# Binding the Pro20 helix and arginine cluster of ribonuclease P protein

The target is the ribonuclease P protein component from Pseudomonadota, the protein partner of an RNA enzyme that trims precursor tRNAs. The site poses two chemical problems side by side. One is a greasy helical face made of target residues Pro20, Phe23, Ala24, Met27 and Ala28, with Ile62 close by. The other is a strongly basic patch: target Arg41, Lys65, Arg66 and Arg100. A binder has to bury nonpolar surface against the first and answer positive charge on the second, using side chains that sit only a turn or so apart.

Target sequence: MAGQSDQGFGFGTLDRLHRPGEFAAVMASRTRVAAGCFELRYRLRQPGDVALPADRARLGLIIPKRLAKRAVLRNLLKRLAREAFRNANPGLPPMDMVLRLAKPALAVGGQLDRPQRLSWRKTLDELLAGVPR

The binder is a 73-residue minibinder.

Starting binder sequence: RVVKRANAELAEIIKESVGSAFEIISIKPDKNSGKPDYYYITIPSEDKEDFMDFVEMVAENYPNGKAELVKEQ

The two are predicted to dock like this:
Amino acid sequence: MAGQSDQGFGFGTLDRLHRPGEFAAVMASRTRVAAGCFELRYRLRQPGDVALPADRARLGLIIPKRLAKRAVLRNLLKRLAREAFRNANPGLPPMDMVLRLAKPALAVGGQLDRPQRLSWRKTLDELLAGVPR
Amino acid sequence: RVVKRANAELAEIIKESVGSAFEIISIKPDKNSGKPDYYYITIPSEDKEDFMDFVEMVAENYPNGKAELVKEQ
Repeated sequence: MAGQSDQGFGFGTLDRLHRPGEFAAVMASRTRVAAGCFELRYRLRQPGDVALPADRARLGLIIPKRLAKRAVLRNLLKRLAREAFRNANPGLPPMDMVLRLAKPALAVGGQLDRPQRLSWRKTLDELLAGVPR
Repeated sequence: RVVKRANAELAEIIKESVGSAFEIISIKPDKNSGKPDYYYITIPSEDKEDFMDFVEMVAENYPNGKAELVKEQ
């Protein structure tokens, strides 16, 4: 925590879950949506939640190594999920969400090419469209 | 029942963080290893995949946190 010249409110993003307890609170919710190999759980913020309530949703990501063994694949899936979330976020209620890879992310021929990336992105968009408003 | 072994720092974070999300059956020191700072965390088997994925995410975000998978019936 020492040694930063530009610390303060910019250390974390308002769009992300930061603490393990925030992830656990969302995972305690039995409310979930699934599409393809992805699962989304969500939770309305409760009184007493610590962060200043931004009038926007927040996202946490869980991409397990057992389901996506290559680091390049895990990083790609995280990037695609964040992009899909940013596009959906203007219409989302102020809830906390955890998006998890729930099944192996199987790339055709093991390739992470544009058609495969577009397919996963479309699935992520569908997943976020399933969140009730 | 599924057992995950975690060092003391990670075990404490998990214990403090899980709230009502996961039932923790027990947290017991690992007396048999050469790693005296490790603990076994036992959870119901129906929570296995969710808990394992959660713990992996926590371990990746805490520089001193370490966990080893120990599979047990």

In the starting model, binder helix 2 does most of the work. Its Phe54 rests on target Pro20, Phe23, Ala24 and Met27, and its Met57 covers Phe23 and Ile62. Binder Asp50 forms salt bridges with target Arg41 and Arg100, and binder Asp53 does so with Arg66 and Arg100. Binder Glu56 sits against Lys65. From helix 1, binder Ile13 and Ser17 touch Pro20, and the loop residue Ala21 nestles against Ala24 and Ala28.

The structures and the binding calls below are all computed; nothing here has been measured. Each mutant is compared with the baseline, meaning the best design so far, and a change is carried forward only if the mutant is predicted to beat it.

## Phe22His

The complex formed by the target and the binder bearing Phe22His is likely looser than with the baseline, so Phe22 stays. This loop residue sits next to Ala21 and makes only slight contact with target Met27. The model does not settle on a position for the histidine. A more polar ring is probably a poorer neighbor for a methionine than phenylalanine is.

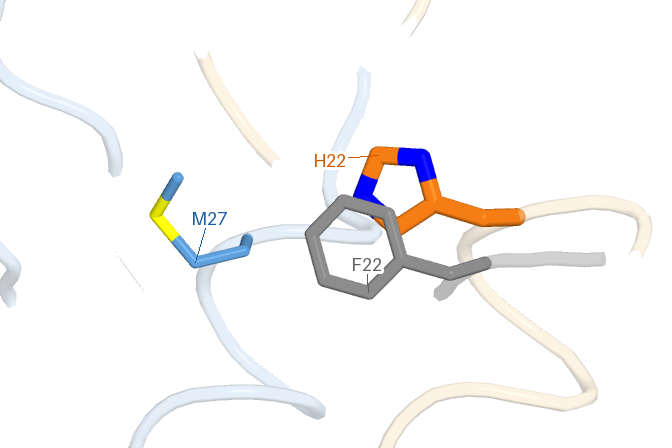
Close-up of Phe22His, with the old side chain in gray, the new one in orange and target Met27 in blue. Each close-up shows one of several predicted models, with close polar atoms joined by dashes; some don't hold up in repeat predictions, and the text doesn't count them.

## Ala21Asn + Phe54Gln + Glu56Gln

The triple mutant is predicted to engage the target far less strongly than the baseline does, and none of its changes is kept. Before the change, binder Phe54 covers four nonpolar target residues, Ala21 fits against Ala24 and Ala28, and Glu56 hydrogen-bonds to the backbone of Lys65. None of the three replacements has a dependable position in the model. Losing the large aromatic side chain from a greasy surface is a likely contributor, but the changes come together and the blame cannot be divided.

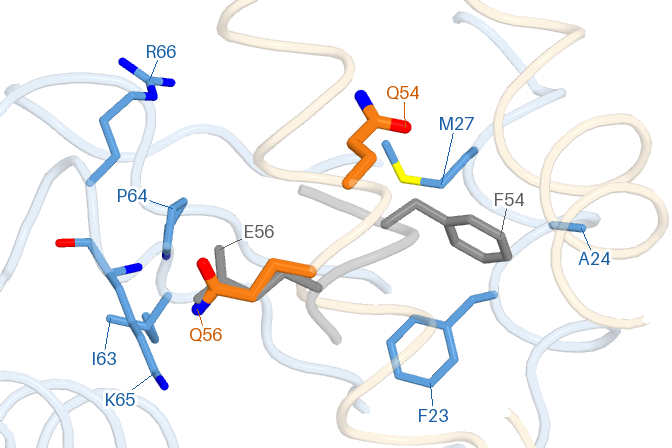
Close-up of Phe54Gln and Glu56Gln, with target residues Phe23, Ala24, Met27, Ile63, Pro64, Lys65 and Arg66.

## Asn61Gln

Under Asn61Gln, the interface with the target is predicted to become stronger, and glutamine joins the baseline. Position 61 lies near the end of helix 2. The asparagine has no steady partner on the target, whereas the glutamine side chain hydrogen-bonds to the backbone of target His18. Glutamine is one methylene longer, and that extra reach probably helps.

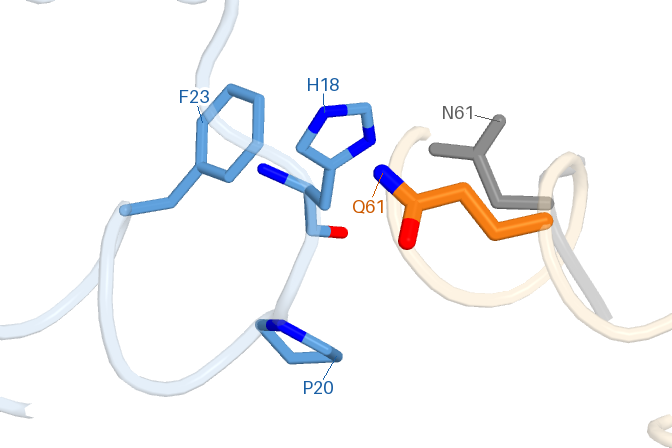
Close-up of Asn61Gln, with target residues His18, Pro20 and Phe23.

## Ala6Met + Asn32Asp + Asp37Pro

The predicted binding outlook for this triple mutant is positive, and all three changes enter the baseline. Residue 6 is in strand 1 of the binder, while 32 and 37 are in loops. None of them has a steady contact with the target before or after the change. The contacts therefore do not explain the gain, and nothing here shows which change provides it.

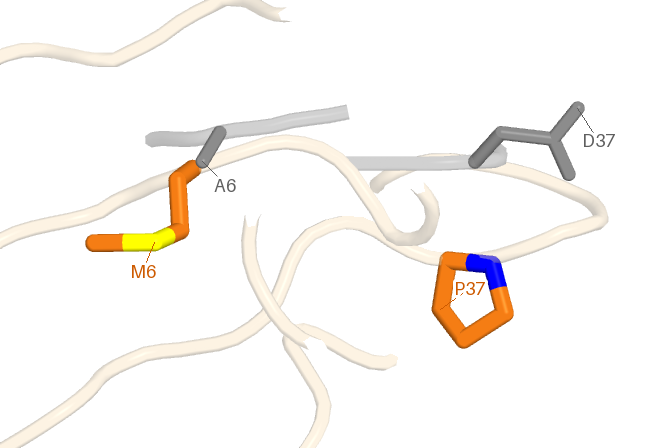
Close-up of Ala6Met and Asp37Pro, with no target residue close enough to be drawn.

## Ala21Val

With Ala21Val applied, binding to the target is presumably much reduced, and alanine stays. The loop alanine touches target Ala24 and Ala28. Valine keeps both contacts and adds Met27, but binder Phe54 loses its own contact with Met27. The likely reason is size: the bulkier side chain takes up room that the phenylalanine was using.

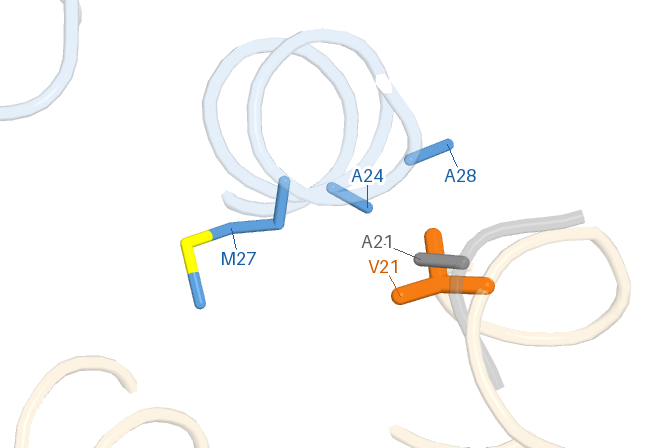
Close-up of Ala21Val, with target residues Ala24, Met27 and Ala28.

## Lys4Met

The predicted binding verdict for Lys4Met is improved, and methionine is carried forward. Residue 4 lies in strand 1, two places before the methionine now at position 6. Neither the lysine nor its replacement has a steady contact with the target, so the interface offers no explanation for the gain.

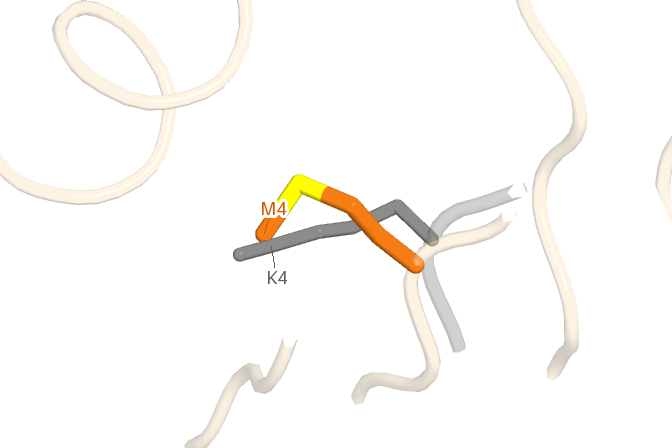
Close-up of Lys4Met, with no target residue close enough to be drawn.

## Glu56Met + Met57Trp + Glu60Trp

The complex formed by the target and this triple mutant is likely much looser than with the baseline, which stays as it is. In the baseline, binder Glu56 rests on target Pro64 and Lys65 and hydrogen-bonds to the Lys65 backbone. Met57 covers Phe23 and Ile62, and Glu60 lies at the fringe of Lys65 and Lys78. The model places none of the new side chains reliably. Removing two acids from the neighborhood of two lysines may well hurt, though the share of each change is unknown.

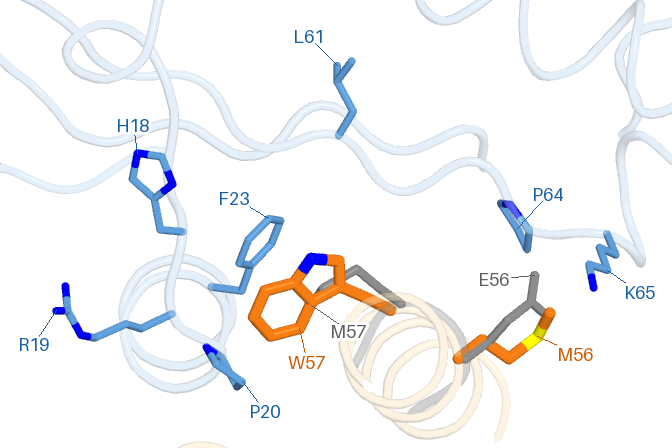
Close-up of Met57Trp and Glu56Met, laid onto the earlier design's pose, with target residues His18, Arg19, Pro20, Phe23, Leu61, Pro64 and Lys65.

## Glu56Asp

The Glu56Asp mutant is predicted to engage the target about as strongly as the baseline does; with no gain, glutamate stays. The shorter aspartate gives up the contacts with the side chains of target Pro64 and Lys65 but keeps the hydrogen bond to the Lys65 backbone. Retaining the negative charge and that bond is probably enough to hold the prediction level.

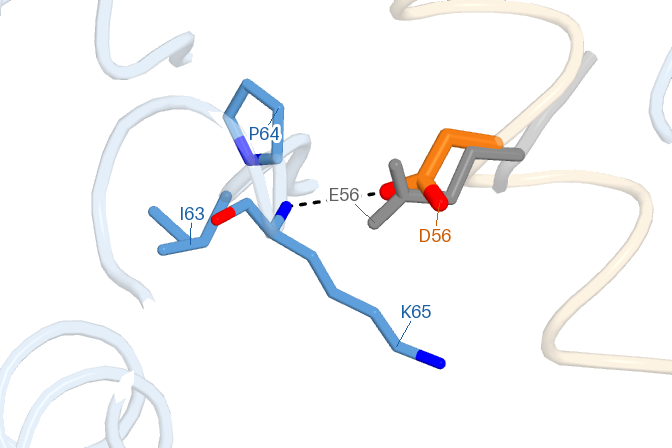
Close-up of Glu56Asp, with target residues Ile63, Pro64 and Lys65.

## Asp53Tyr

Under Asp53Tyr, the interface is predicted to become much weaker, and aspartate stays. Binder Asp53, in the middle of helix 2, forms salt bridges with target Arg66 and Arg100 and touches Pro64. Tyrosine rests on Pro64 and Arg100 but carries no charge to pair with the arginines. Binder Glu49 picks up a salt bridge with Arg100, yet Ile13 loses Pro20 and Ala21 loses Ala28. The missing negative charge is the likeliest reason for the drop.

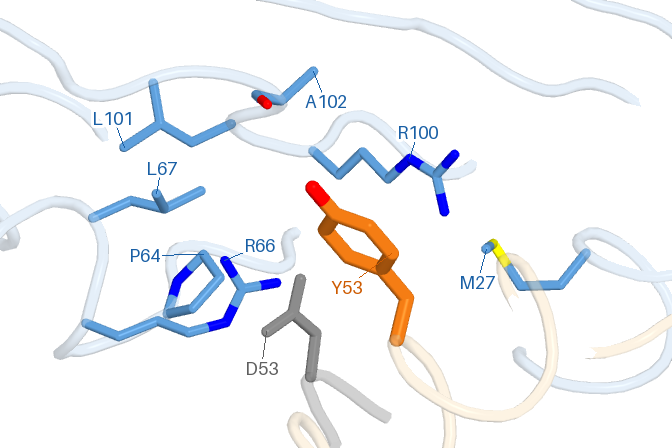
Close-up of Asp53Tyr, with target residues Met27, Pro64, Arg66, Leu67, Arg100, Leu101 and Ala102.

## Val18Ser + Asp50Glu + Gln61His

The predicted binding outlook for this triple mutant is neutral, and the baseline does not move. Binder residue 18, in helix 1, grazes target Ala24 as either valine or serine. At position 50, glutamate keeps the salt bridge with Arg41 but loses the one with Arg100, and it comes near the target's own acid, Glu39. Histidine at 61 drops the hydrogen bond to His18. Elsewhere, Ala21 gains Met27 and Asp53 gains packing against Arg100. These gains may offset the losses, but the combination hides what each change does.

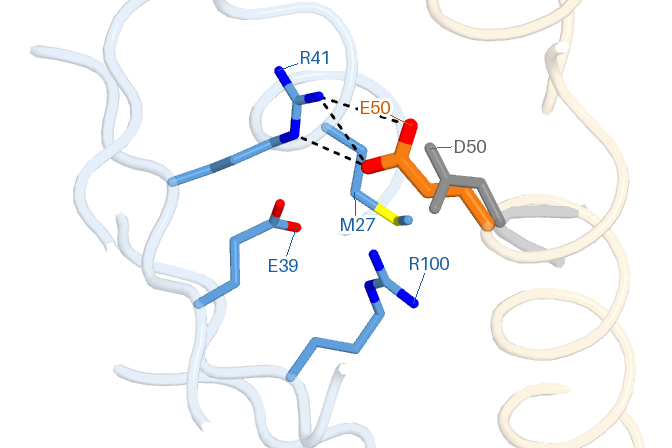
Close-up of Asp50Glu, with target residues Met27, Glu39, Arg41 and Arg100.

## Ala21Ser + Glu49Trp + Met57Ile

With these three changes applied, binding is presumably reduced, and none is kept. Serine at 21 hydrogen-bonds to the backbone of target Ala24 but loses Ala28. Tryptophan at 49 still lies against Arg66, and isoleucine at 57 still covers Phe23 and Ile62. Binder Ile13 loses its contact with Pro20. One plausible factor is the loss of an acid at 49 beside a basic residue, but the mutant does not isolate it.

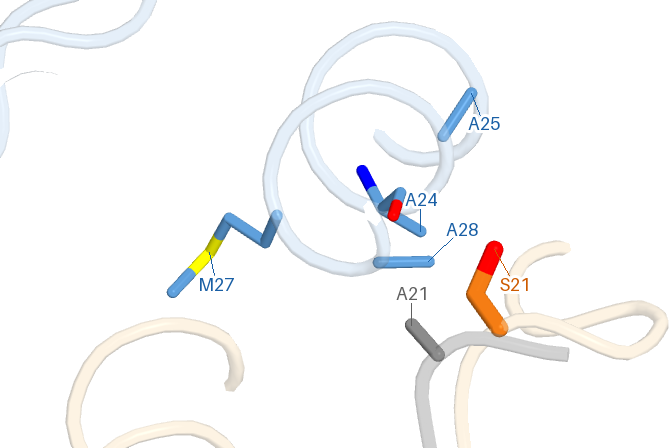
Close-up of Ala21Ser, with target residues Ala24, Ala25, Met27 and Ala28.

## Gln61Met

The predicted binding verdict for Gln61Met is steady, so glutamine remains. The methionine gives up the hydrogen bond to the backbone of target His18 and instead rests on Pro20 and Phe23. One kind of contact seems to pay for the other, since the end of helix 2 lies beside both a polar backbone and a nonpolar surface.

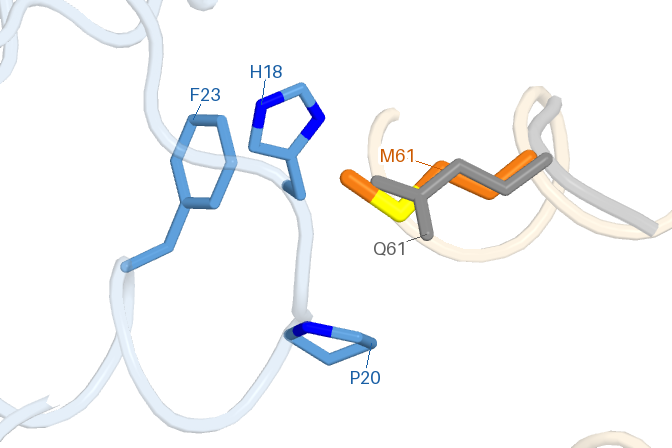
Close-up of Gln61Met, with target residues His18, Pro20 and Phe23.

## Glu56Trp

The complex formed by the target and the binder bearing Glu56Trp is likely much looser than with the baseline, and glutamate stays. The tryptophan loses both Pro64 and Lys65, along with the hydrogen bond to the Lys65 backbone, and is left grazing Arg66. A bulky, uncharged ring is probably a poor substitute for an acid beside these basic residues.

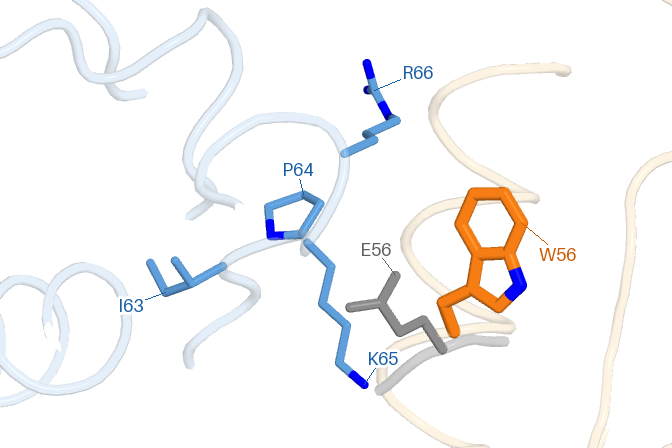
Close-up of Glu56Trp, with target residues Ile63, Pro64, Lys65 and Arg66.

## Ala21Gln

The Ala21Gln mutant is predicted to engage the target far less strongly than the baseline does, and alanine stays. On paper the glutamine looks richer: it touches target Ala24, Met27 and Ala28 and hydrogen-bonds to the backbone of Met27 and Ala28. The added contacts do not rescue the prediction, probably because the side chain is too large for this spot.

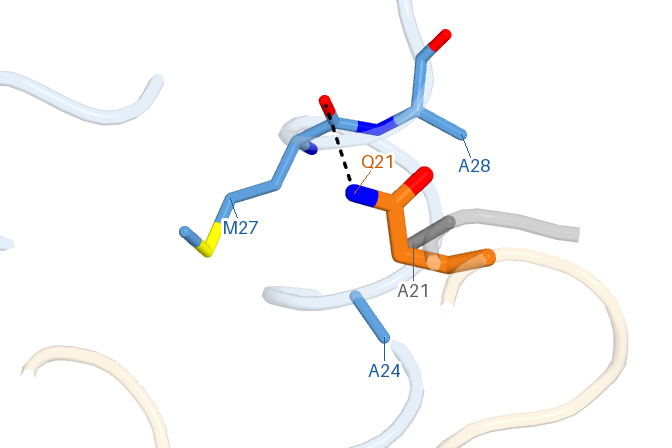
Close-up of Ala21Gln, with target residues Ala24, Met27 and Ala28.

## Asp53Gly

Under Asp53Gly, the interface is predicted to become weaker, and aspartate stays. Glycine has no side chain, so both salt bridges vanish and only faint contact with target Ile62, Pro64 and Arg66 remains. Binder Met52 moves onto Arg66 while Glu49 leaves it. The lost charge is again the likely cause.

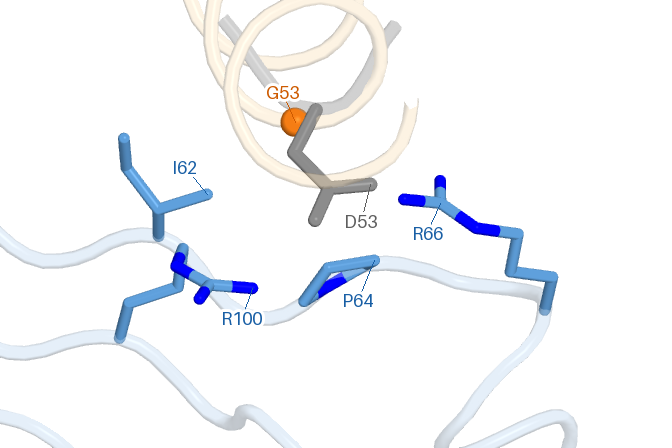
Close-up of Asp53Gly, with target residues Ile62, Pro64, Arg66 and Arg100.

## Asp53Thr

The predicted binding outlook for Asp53Thr is strongly negative, and the baseline holds. Threonine hydrogen-bonds to target Arg66 and Arg100 and rests on Met27 and Ile62, so it still meets both arginines. What it lacks is charge, and neutral hydrogen bonds are probably a weak replacement for salt bridges. Binder Glu56 gains a salt bridge with Arg66 but loses its bond to the Lys65 backbone, and Ile13 loses Pro20.

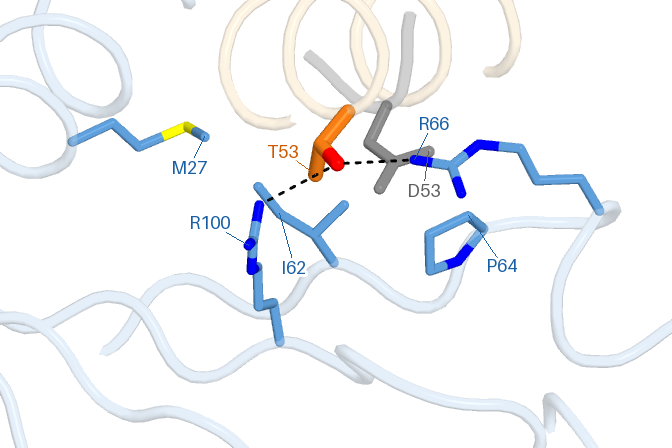
Close-up of Asp53Thr, with target residues Met27, Ile62, Pro64, Arg66 and Arg100.

## Glu56Gln + Gln61Ser + Tyr62Trp

With this trio applied, binding is presumably reduced, and the baseline is unchanged. Glutamine at 56 keeps every contact the glutamate had, though not its charge. Serine at 61 is too short to keep the bond to the backbone of target His18. Tryptophan at 62, in the loop after helix 2, settles on Pro20, where the tyrosine made only slight contact. The lost charge and the lost bond are both plausible causes, and the mutant cannot separate them.

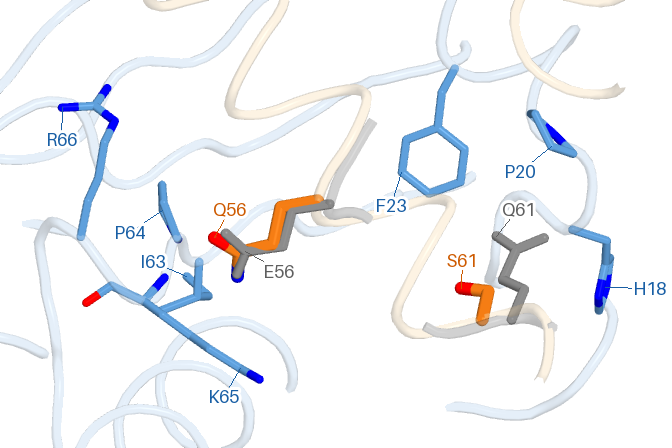
Close-up of Glu56Gln and Gln61Ser, with target residues His18, Pro20, Phe23, Ile63, Pro64, Lys65 and Arg66.

## Glu56Arg

The predicted binding verdict for Glu56Arg is much worsened, and glutamate stays. The model gives the arginine no dependable position, so the contacts with target Pro64 and Lys65 cannot be counted on. Placing a positive charge beside Lys65 and Arg66 probably adds repulsion where the glutamate offered attraction.

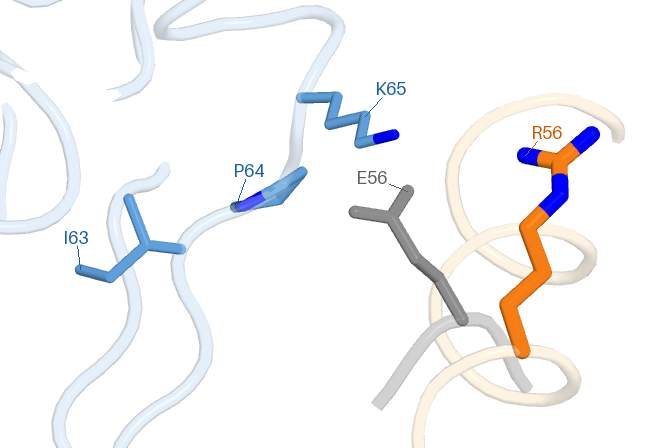
Close-up of Glu56Arg, with target residues Ile63, Pro64 and Lys65.

## Ala21Trp

The complex formed by the target and the binder bearing Ala21Trp is likely much looser than with the baseline, so alanine stays. The tryptophan reaches target Ala24, Met27 and Ala28, but binder Phe54 loses Phe23 and Met27, and Asp50 loses its salt bridge with Arg41. The large ring probably crowds out better-placed neighbors.

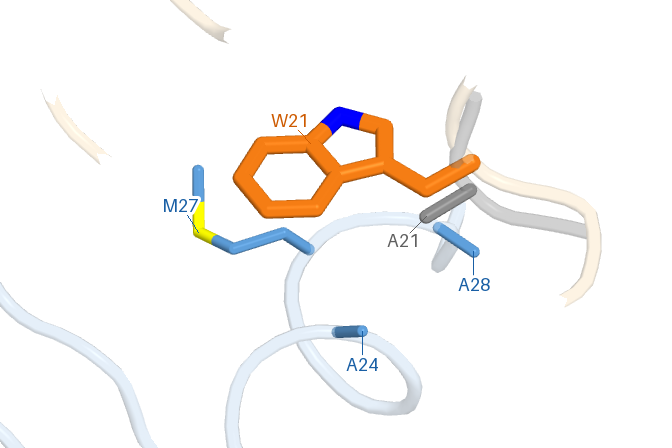
Close-up of Ala21Trp, with target residues Ala24, Met27 and Ala28.

## The best design

The best design carries Lys4Met, Ala6Met, Asn32Asp, Asp37Pro and Asn61Gln, and it is predicted to bind far better than the start. Of these five changes, only Asn61Gln makes a direct contact with the target.

Final binder sequence: RVVMRMNAELAEIIKESVGSAFEIISIKPDKDSGKPPYYYITIPSEDKEDFMDFVEMVAEQYPNGKAELVKEQ

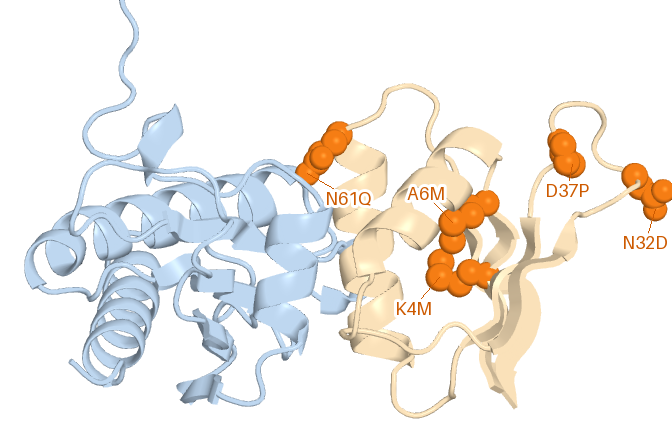
The whole final complex, with the target in pale blue, the binder in pale orange and the side chains that differ from the start shown as orange spheres.

## What this target wants from a binder

The predictions favor an acid at binder position 53, facing target Arg66 and Arg100. Tyrosine, glycine and threonine all fall short there, even when they keep some contact. Position 56, beside Lys65, also favors an acid: aspartate matches glutamate, while tryptophan and arginine each do far worse. Glutamine and methionine at 56 appear only in losing combinations, so the case against them is weaker. Asp50 pairs with Arg41 and Arg100, and glutamate there is tested only within a neutral trio.

Position 21 favors a very small side chain. Valine, glutamine and tryptophan each add contacts and still do far worse, a warning against judging a change by how much it touches. Serine and asparagine also lose, but only alongside other changes.

Phe54 and Met57 cover the nonpolar surface around Phe23. Their replacements come only in losing groups, so keeping them is prudent rather than proven. Position 61 is more forgiving: glutamine improves on asparagine, and methionine equals glutamine by a different kind of contact.

Finally, changes away from the interface, in strand 1 and the loops, can raise the prediction without touching the target. The contacts do not say why, so such gains deserve particular caution until they are tested.